The binder covered a surface of the nicotinamide-nucleotide amidohydrolase PncC from Bacillota made up of an exposed β-strand, the loops at its ends and the neighbouring helices. It was an 85-residue minibinder with three helices and two strands.

Target sequence, possibly one domain of the protein: MLGVRAETLEKFGAVSEECAREMAEGARSASGATWALSTTGVAGPSGGTPEKPVGLVFIGVAGPNSARAERFQFRGDRDWVRTLACQNALNLLRLELEKP

Starting binder: MNEAEEFMEEMMETFVDTLKKKLPKGGKEKVFEALQKLLRNQRDFFKKVEKGEVPGYFFDDGDTFTFAMPIQAPLLDKFKKKLNN

Backbone model:
Amino acid sequence: MLGVRAETLEKFGAVSEECAREMAEGARSASGATWALSTTGVAGPSGGTPEKPVGLVFIGVAGPNSARAERFQFRGDRDWVRTLACQNALNLLRLELEKP
Amino acid sequence: MNEAEEFMEEMMETFVDTLKKKLPKGGKEKVFEALQKLLRNQRDFFKKVEKGEVPGYFFDDGDTFTFAMPIQAPLLDKFKKKLNN
């Protein structure tokens, strides 16, 4: 999965900051693009746990100098959670592009 | 232009419109309408990514979802232009 390390999936699972960061890095590397975005989350309606509740989404951004991920908690049905994840991913890209 | 590129441009345009529209009342209604349109179109887009028709990765097991996409130069340039308008 896009160069995500097996140790990352075993230790943290797919819905994690670590996985989101590695997915964004992998998409960037595999494509040769300057930037890449990722999301991983629990859209529901089921599948949540106390540790990873429904609506939890990690969103990653990878660029030429670094990669990072950010944690979000969204409300709404699964379609809205995914829509909000995509919109917030574009916001992270914007913030990175605005850095000096 | 293919449907995947059109969706990505629409998504970026909706984001920029949302970002730039602060109070007035008409702005909130327009943002809601645009997000509803994106909601209707996103399922087809993710299916194309899953099938390999669009660069990226998508997986959804019914409970969790993962998605990743490169932002290639032509799309990135369009996004930058929309941000600066």

Nothing was measured in the lab: all structures and outcomes were computed. Each mutant was compared with the parent sequence, the best design up to that point, and its mutations were kept only if it became the new parent.

## Mutant 1: Q42V

Q42V probably left the binder holding the target much more tightly. In binder helix 2, Gln42 had packed on target Arg82 and hydrogen-bonded to Thr83. Valine gave up that bond but rested against both residues, and binder Phe7, Met8 and Leu38 also reached the target. A compact nonpolar side chain may have let the helices sit closer. This mutant became the parent sequence.

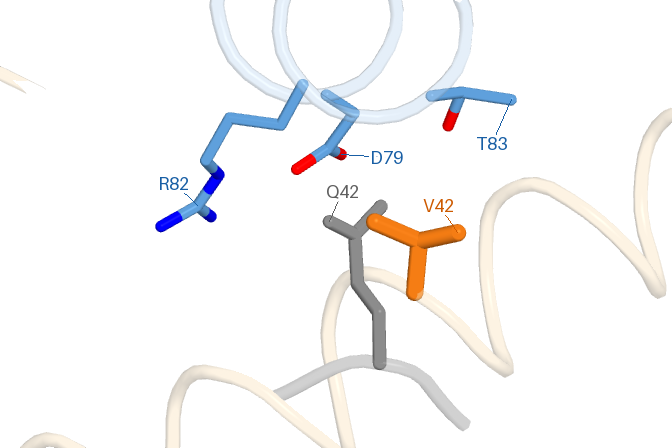
Q42V beside target Asp79, Arg82 and Thr83, with the old side chain gray, the new one orange and target residues blue. In every panel, a dashed line is a polar contact in that particular model; the discussion ignores those that don't recur across predictions.

## Mutant 2: T14N+L83D

The binder was given T14N+L83D, and the predicted outcome was a steep decline in binding. Thr14 in helix 1 had only grazed target Gln87, while Leu83 in helix 3 had lain against target Arg94. The mutant could not be placed on the target with confidence. Losing leucine's nonpolar packing may have mattered, but neither mutation was tested alone.

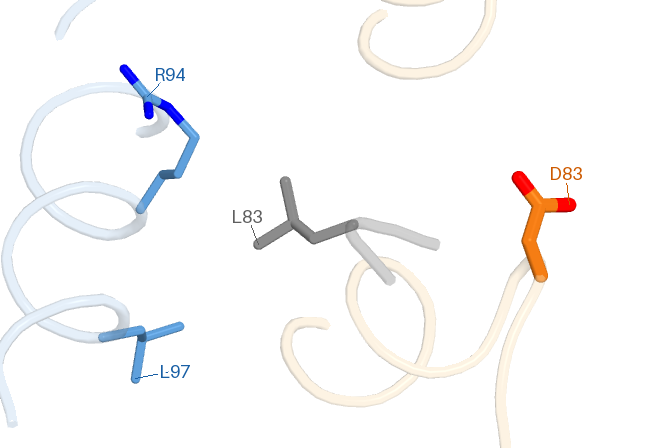
L83D overlaid on the parent's pose, with target Arg94 and Leu97.

## Mutant 3: R43K+T66G

In the modelled complex, R43K+T66G was roughly neutral for affinity. Lysine in helix 2 preserved the salt bridge from binder Arg43 to target Asp79. In strand 2, glycine lost Thr66's packing on target Met23 and its hydrogen bond to Thr40. Either both mutations were tolerated or their effects cancelled, and the parent sequence stayed.

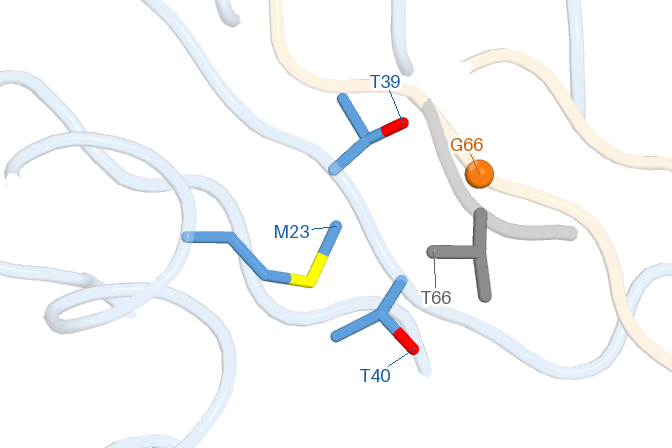
T66G with target Met23, Thr39 and Thr40.

## Mutant 4: F46Q+F67Q

F46Q+F67Q probably loosened binding greatly. Phe46 in helix 2 had covered target Arg82 and Cys86, where glutamine found no stable contact. Position 67 in strand 2 kept its backbone hydrogen bond to target Thr39. Replacing both rings with polar groups may have weakened the binder's own core as well as the interface.

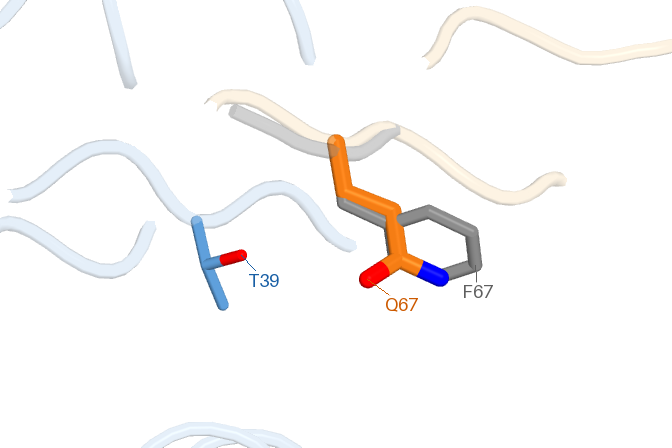
F67Q next to target Thr39.

## Mutant 5: T64D+I71R

With T64D+I71R, the computed outcome was a large loss of binding. The binder's loop residue Thr64 had scarcely met the target. Ile71, just past strand 2, had made a backbone bond to target Trp35 and nestled among Trp35, Leu37 and Leu93. No reliable pose emerged for the mutant. A charged arginine would suit that hydrophobic patch poorly, although the aspartate may have contributed.

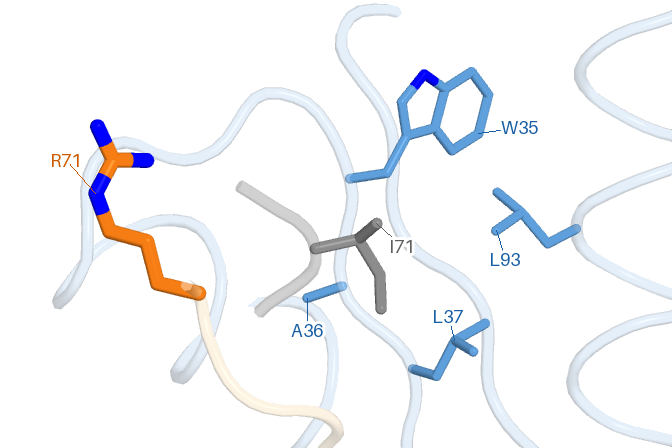
I71R overlaid on the parent's pose, with target Trp35, Ala36, Leu37 and Leu93.

## Mutant 6: F15Y+P70K

F15Y+P70K was predicted to reduce affinity sharply. Phe15 in helix 1 had packed on target Leu90, Asn91 and Arg94, and tyrosine added hydrogen bonds to the latter two. At the end of strand 2, Pro70 had rested on target Ser31, whereas lysine touched Ser29 instead. Binder Phe7 and Met11 lost contacts with target Cys86 and Gln87, respectively. The extra hydrogen bonds were apparently not enough to offset these shifts.

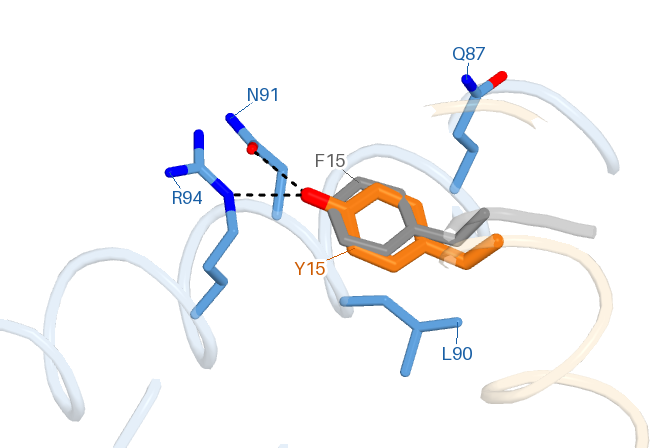
F15Y with target Gln87, Leu90, Asn91 and Arg94.

## Mutant 7: F15Y+T66G

F15Y+T66G probably made binding much tighter. Binder Tyr15 kept the ring's packing on target Leu90, Asn91 and Arg94 and again hydrogen-bonded to Asn91 and Arg94, a good chemical match for a partly polar site. Gly66 gave up threonine's contacts, but binder Phe59 now met target Met23, perhaps using the vacated space. Each mutation had fared worse with a different partner, so neither could take sole credit. This mutant became the parent sequence.

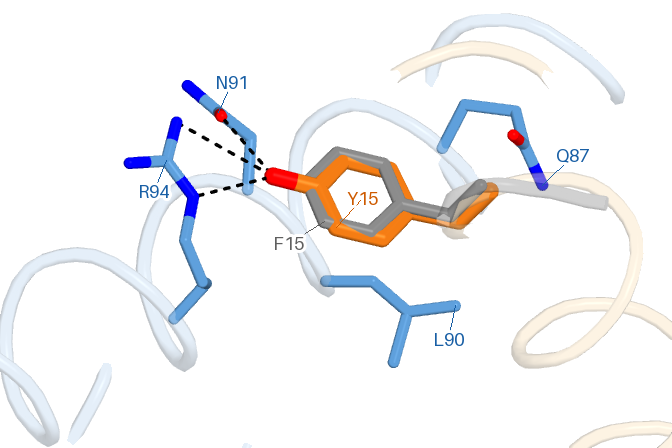
F15Y among target Gln87, Leu90, Asn91 and Arg94.

## Mutant 8: Y15E+F65I

Y15E+F65I was introduced, and predicted binding fell steeply. Glutamate at binder position 15 reached only target Gln87, abandoning Leu90, Asn91 and Arg94. Phe65 in strand 2 had filled a pocket lined by target Gly41, Val42, Ala43, Val57, Val81, Arg82 and Ala85. Isoleucine kept the backbone bond to Gly41 but packed only on Ala43 and Arg82. Lost aromatic packing at either site could explain the drop.

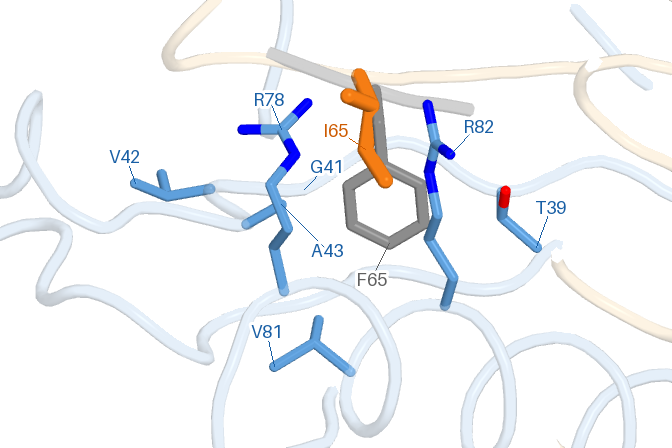
F65I with target Gly41, Val42, Ala43, Val81 and Arg82.

## Mutant 9: V42Y+I71F

For the modelled complex, V42Y+I71F was a strongly affinity-reducing change. Tyrosine at binder position 42 traded target Arg82 for Cys86 while staying on Thr83. Phe71 kept isoleucine's contacts and added target Leu90. Binder Phe7 and Met8 lost their packing on the target, suggesting that the added bulk pushed helix 1 away.

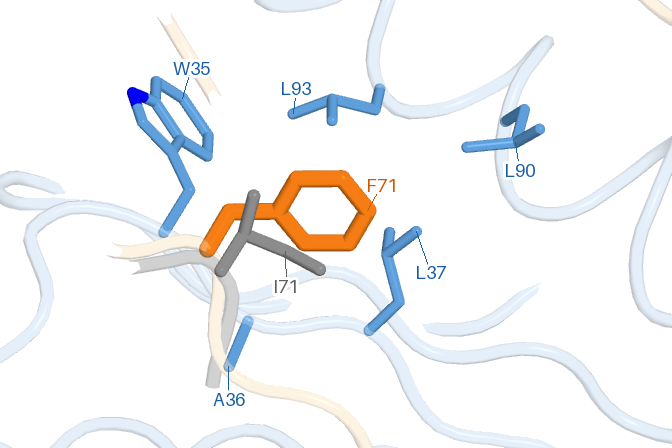
I71F with target Trp35, Leu37, Leu90 and Leu93.

## Mutant 10: R43E

R43E probably left the binder holding less tightly. Binder Arg43 had packed against target Asp79 and formed a salt bridge with it. Glutamate put a negative charge beside that aspartate, presumably replacing attraction with repulsion.

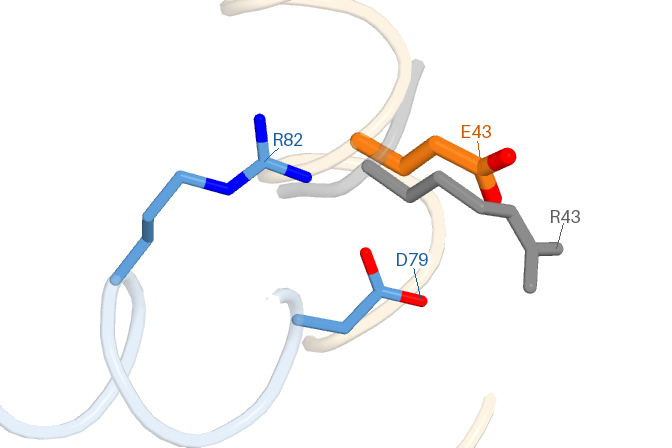
R43E near target Asp79 and Arg82.

## Mutant 11: P70S

The binder received P70S, and the predicted outcome was a decline. Pro70 had packed on target Ser31, while serine only brushed it and nearby residues. Proline's rigid ring may have both filled this spot and steadied the end of strand 2, which would also fit the result with lysine in mutant 6.

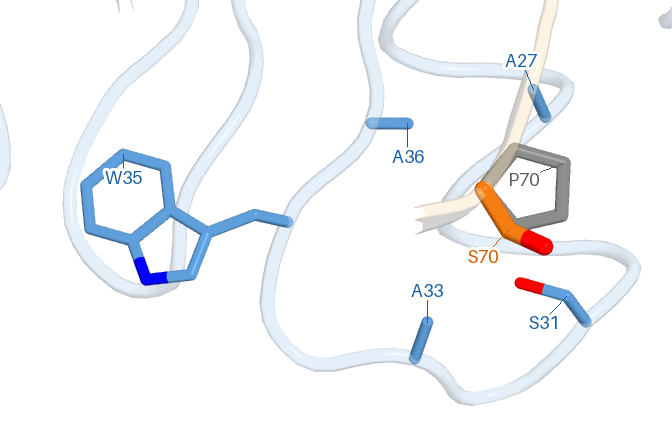
P70S with target Ala27, Ser31, Ala33, Trp35 and Ala36.

## Mutant 12: L83F

L83F lowered the computed affinity. Phenylalanine in binder helix 3 lay against target Arg94 just as leucine had, so the contacts did not explain the loss.

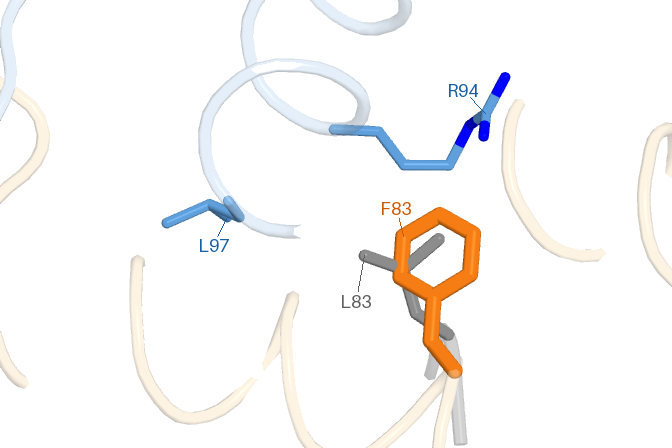
L83F beside target Arg94 and Leu97.

## Mutant 13: F65D

F65D probably weakened binding. Aspartate kept the backbone bond to target Gly41 and gained salt bridges to Arg78 and Arg82, but the ring's pocket was left unfilled. Binder Phe67 also lost its packing on target Leu37 and Ser38. Charge pairing seemed a poor substitute for burying a large nonpolar group.

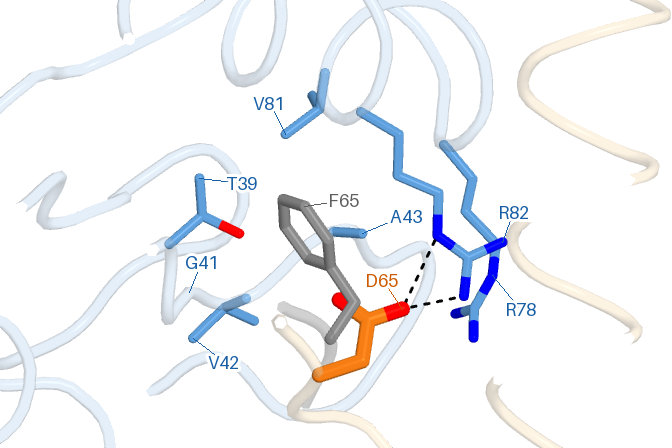
F65D with target Gly41, Ala43, Arg78, Val81 and Arg82.

## Mutant 14: L39I+G62S

After L39I+G62S, predicted binding declined. Isoleucine in helix 2 touched target Asp79 and Trp80 as leucine had. In the loop between the binder's strands, Gly62 had made backbone hydrogen bonds to target Ser46 and Arg78, and serine lost both. The turn may have needed glycine's flexibility, though the mutations were not separated.

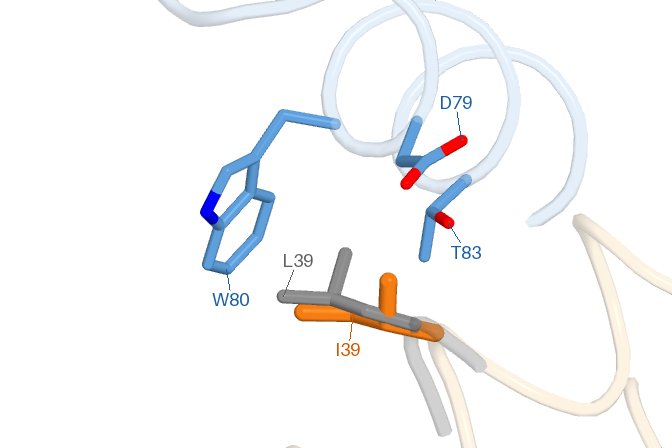
L39I with target Asp79, Trp80 and Thr83.

## Mutant 15: R43K

On its own, R43K was predicted to reduce affinity. Lysine still touched target Asp79 but, unlike in mutant 3, made no salt bridge. Arginine's broader charged group may have reached the aspartate more dependably, with lysine's success depending on the rest of the binder.

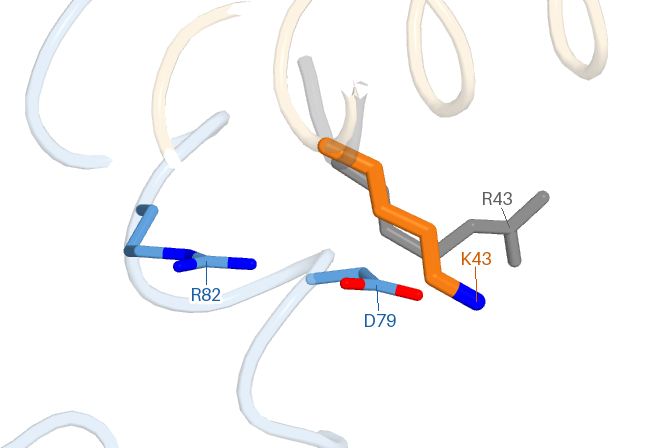
R43K near target Asp79 and Arg82.

## Mutant 16: F59E+A68V

F59E+A68V probably left binding looser. Glutamate in strand 1 lost Phe59's contact with target Met23, while valine in strand 2 extended Ala68's packing from Met23 to Ala27 and Ser38. Binder Glu50 lost its salt bridges to target Arg78 and Arg82, and Asp60 its bridge to Arg78. The strands may have shifted, with either mutation responsible.

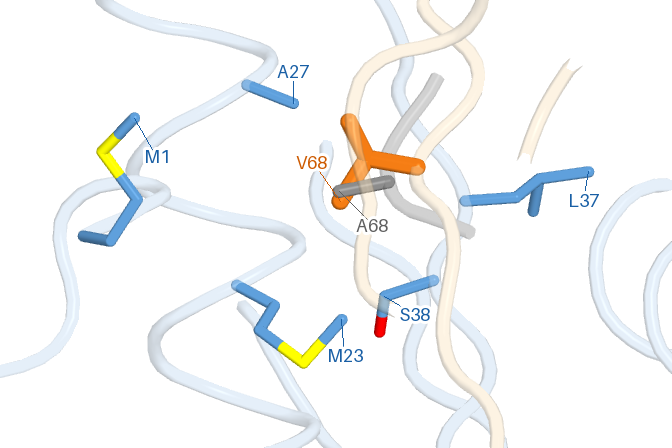
A68V with target Met23, Ala27, Leu37 and Ser38.

## Mutant 17: E50Y

E50Y was made, and predicted binding hardly changed. Glu50 in helix 2 had formed salt bridges with target Arg78 and Arg82, whereas tyrosine made no lasting contact. Those bridges apparently added little, perhaps because binder Asp60 paired with the same arginines. The parent sequence was retained.

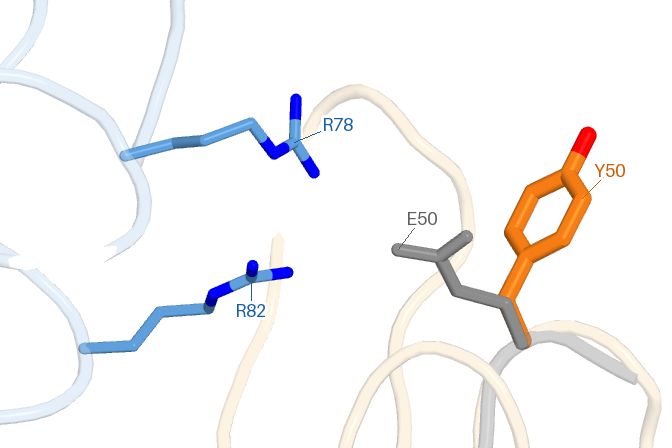
E50Y with target Arg78 and Arg82.

## Mutant 18: V42N+F65L

In the predicted complex, V42N+F65L cut affinity heavily. Asparagine at binder position 42 hydrogen-bonded to target Thr83 and left Arg82. Leu65 kept the backbone bond to target Gly41 but packed only on Arg82. Both echoed earlier, less favorable arrangements: an amide at 42 and an underfilled pocket at 65.

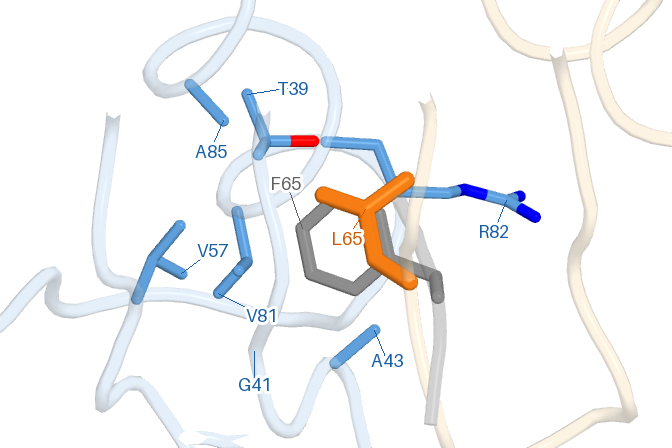
F65L with target Gly41, Ala43, Val57, Val81, Arg82 and Ala85.

## Mutant 19: E50Q+Y57W

E50Q+Y57W probably weakened the binder's hold. Glutamine lost Glu50's salt bridges. In the loop before strand 1, Tyr57 had lacked a stable contact in this parent, while tryptophan reached target Met1, Leu2 and Met23. Binder Phe59 lost Met23 at the same time. Since E50Y had been tolerated, displacement by tryptophan was a plausible but unproven cause.

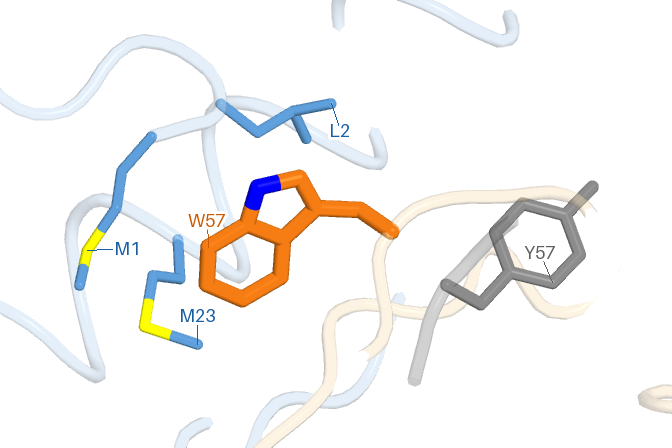
Y57W with target Met1, Leu2 and Met23.

## The resulting design

The best design was mutant 7, carrying F15Y+Q42V+T66G. It had a confidently modelled interface and was predicted to bind far better than the starting binder.

Final binder: MNEAEEFMEEMMETYVDTLKKKLPKGGKEKVFEALQKLLRNVRDFFKKVEKGEVPGYFFDDGDTFGFAMPIQAPLLDKFKKKLNN

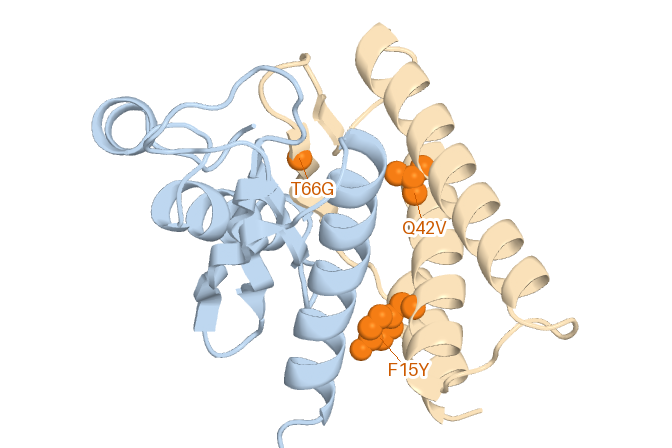
The whole final complex, with the target pale blue, the binder pale orange and side chains that differ from the start as orange spheres.

## What the target wanted

The predictions favored a binder strand paired with the target's exposed strand, through backbone bonds from binder positions 65, 67, 69 and 71 to target Gly41, Thr39, Leu37 and Trp35. Along it, they favored phenylalanine at 65 to fill the pocket, proline at 70, and isoleucine at 71 on the hydrophobic patch.

Against the target's long helix, the preferred binder residues were a small nonpolar valine at 42, arginine at 43 facing target Asp79, and leucine at 83 on target Arg94. Tyrosine at 15, combining packing with hydrogen bonds, was favored together with glycine at 66. The salt bridges from binder Glu50 appeared dispensable.

The predictions argued against a negative charge facing target Asp79 and against shrinking Phe65. With less certainty, because the mutations came in pairs, they also disfavored polar replacements for binder Phe46, Phe59, Phe67, Ile71 and Leu83, extra bulk at 42 and 71, and replacing Gly62. New hydrogen bonds or salt bridges did not make up for lost nonpolar packing.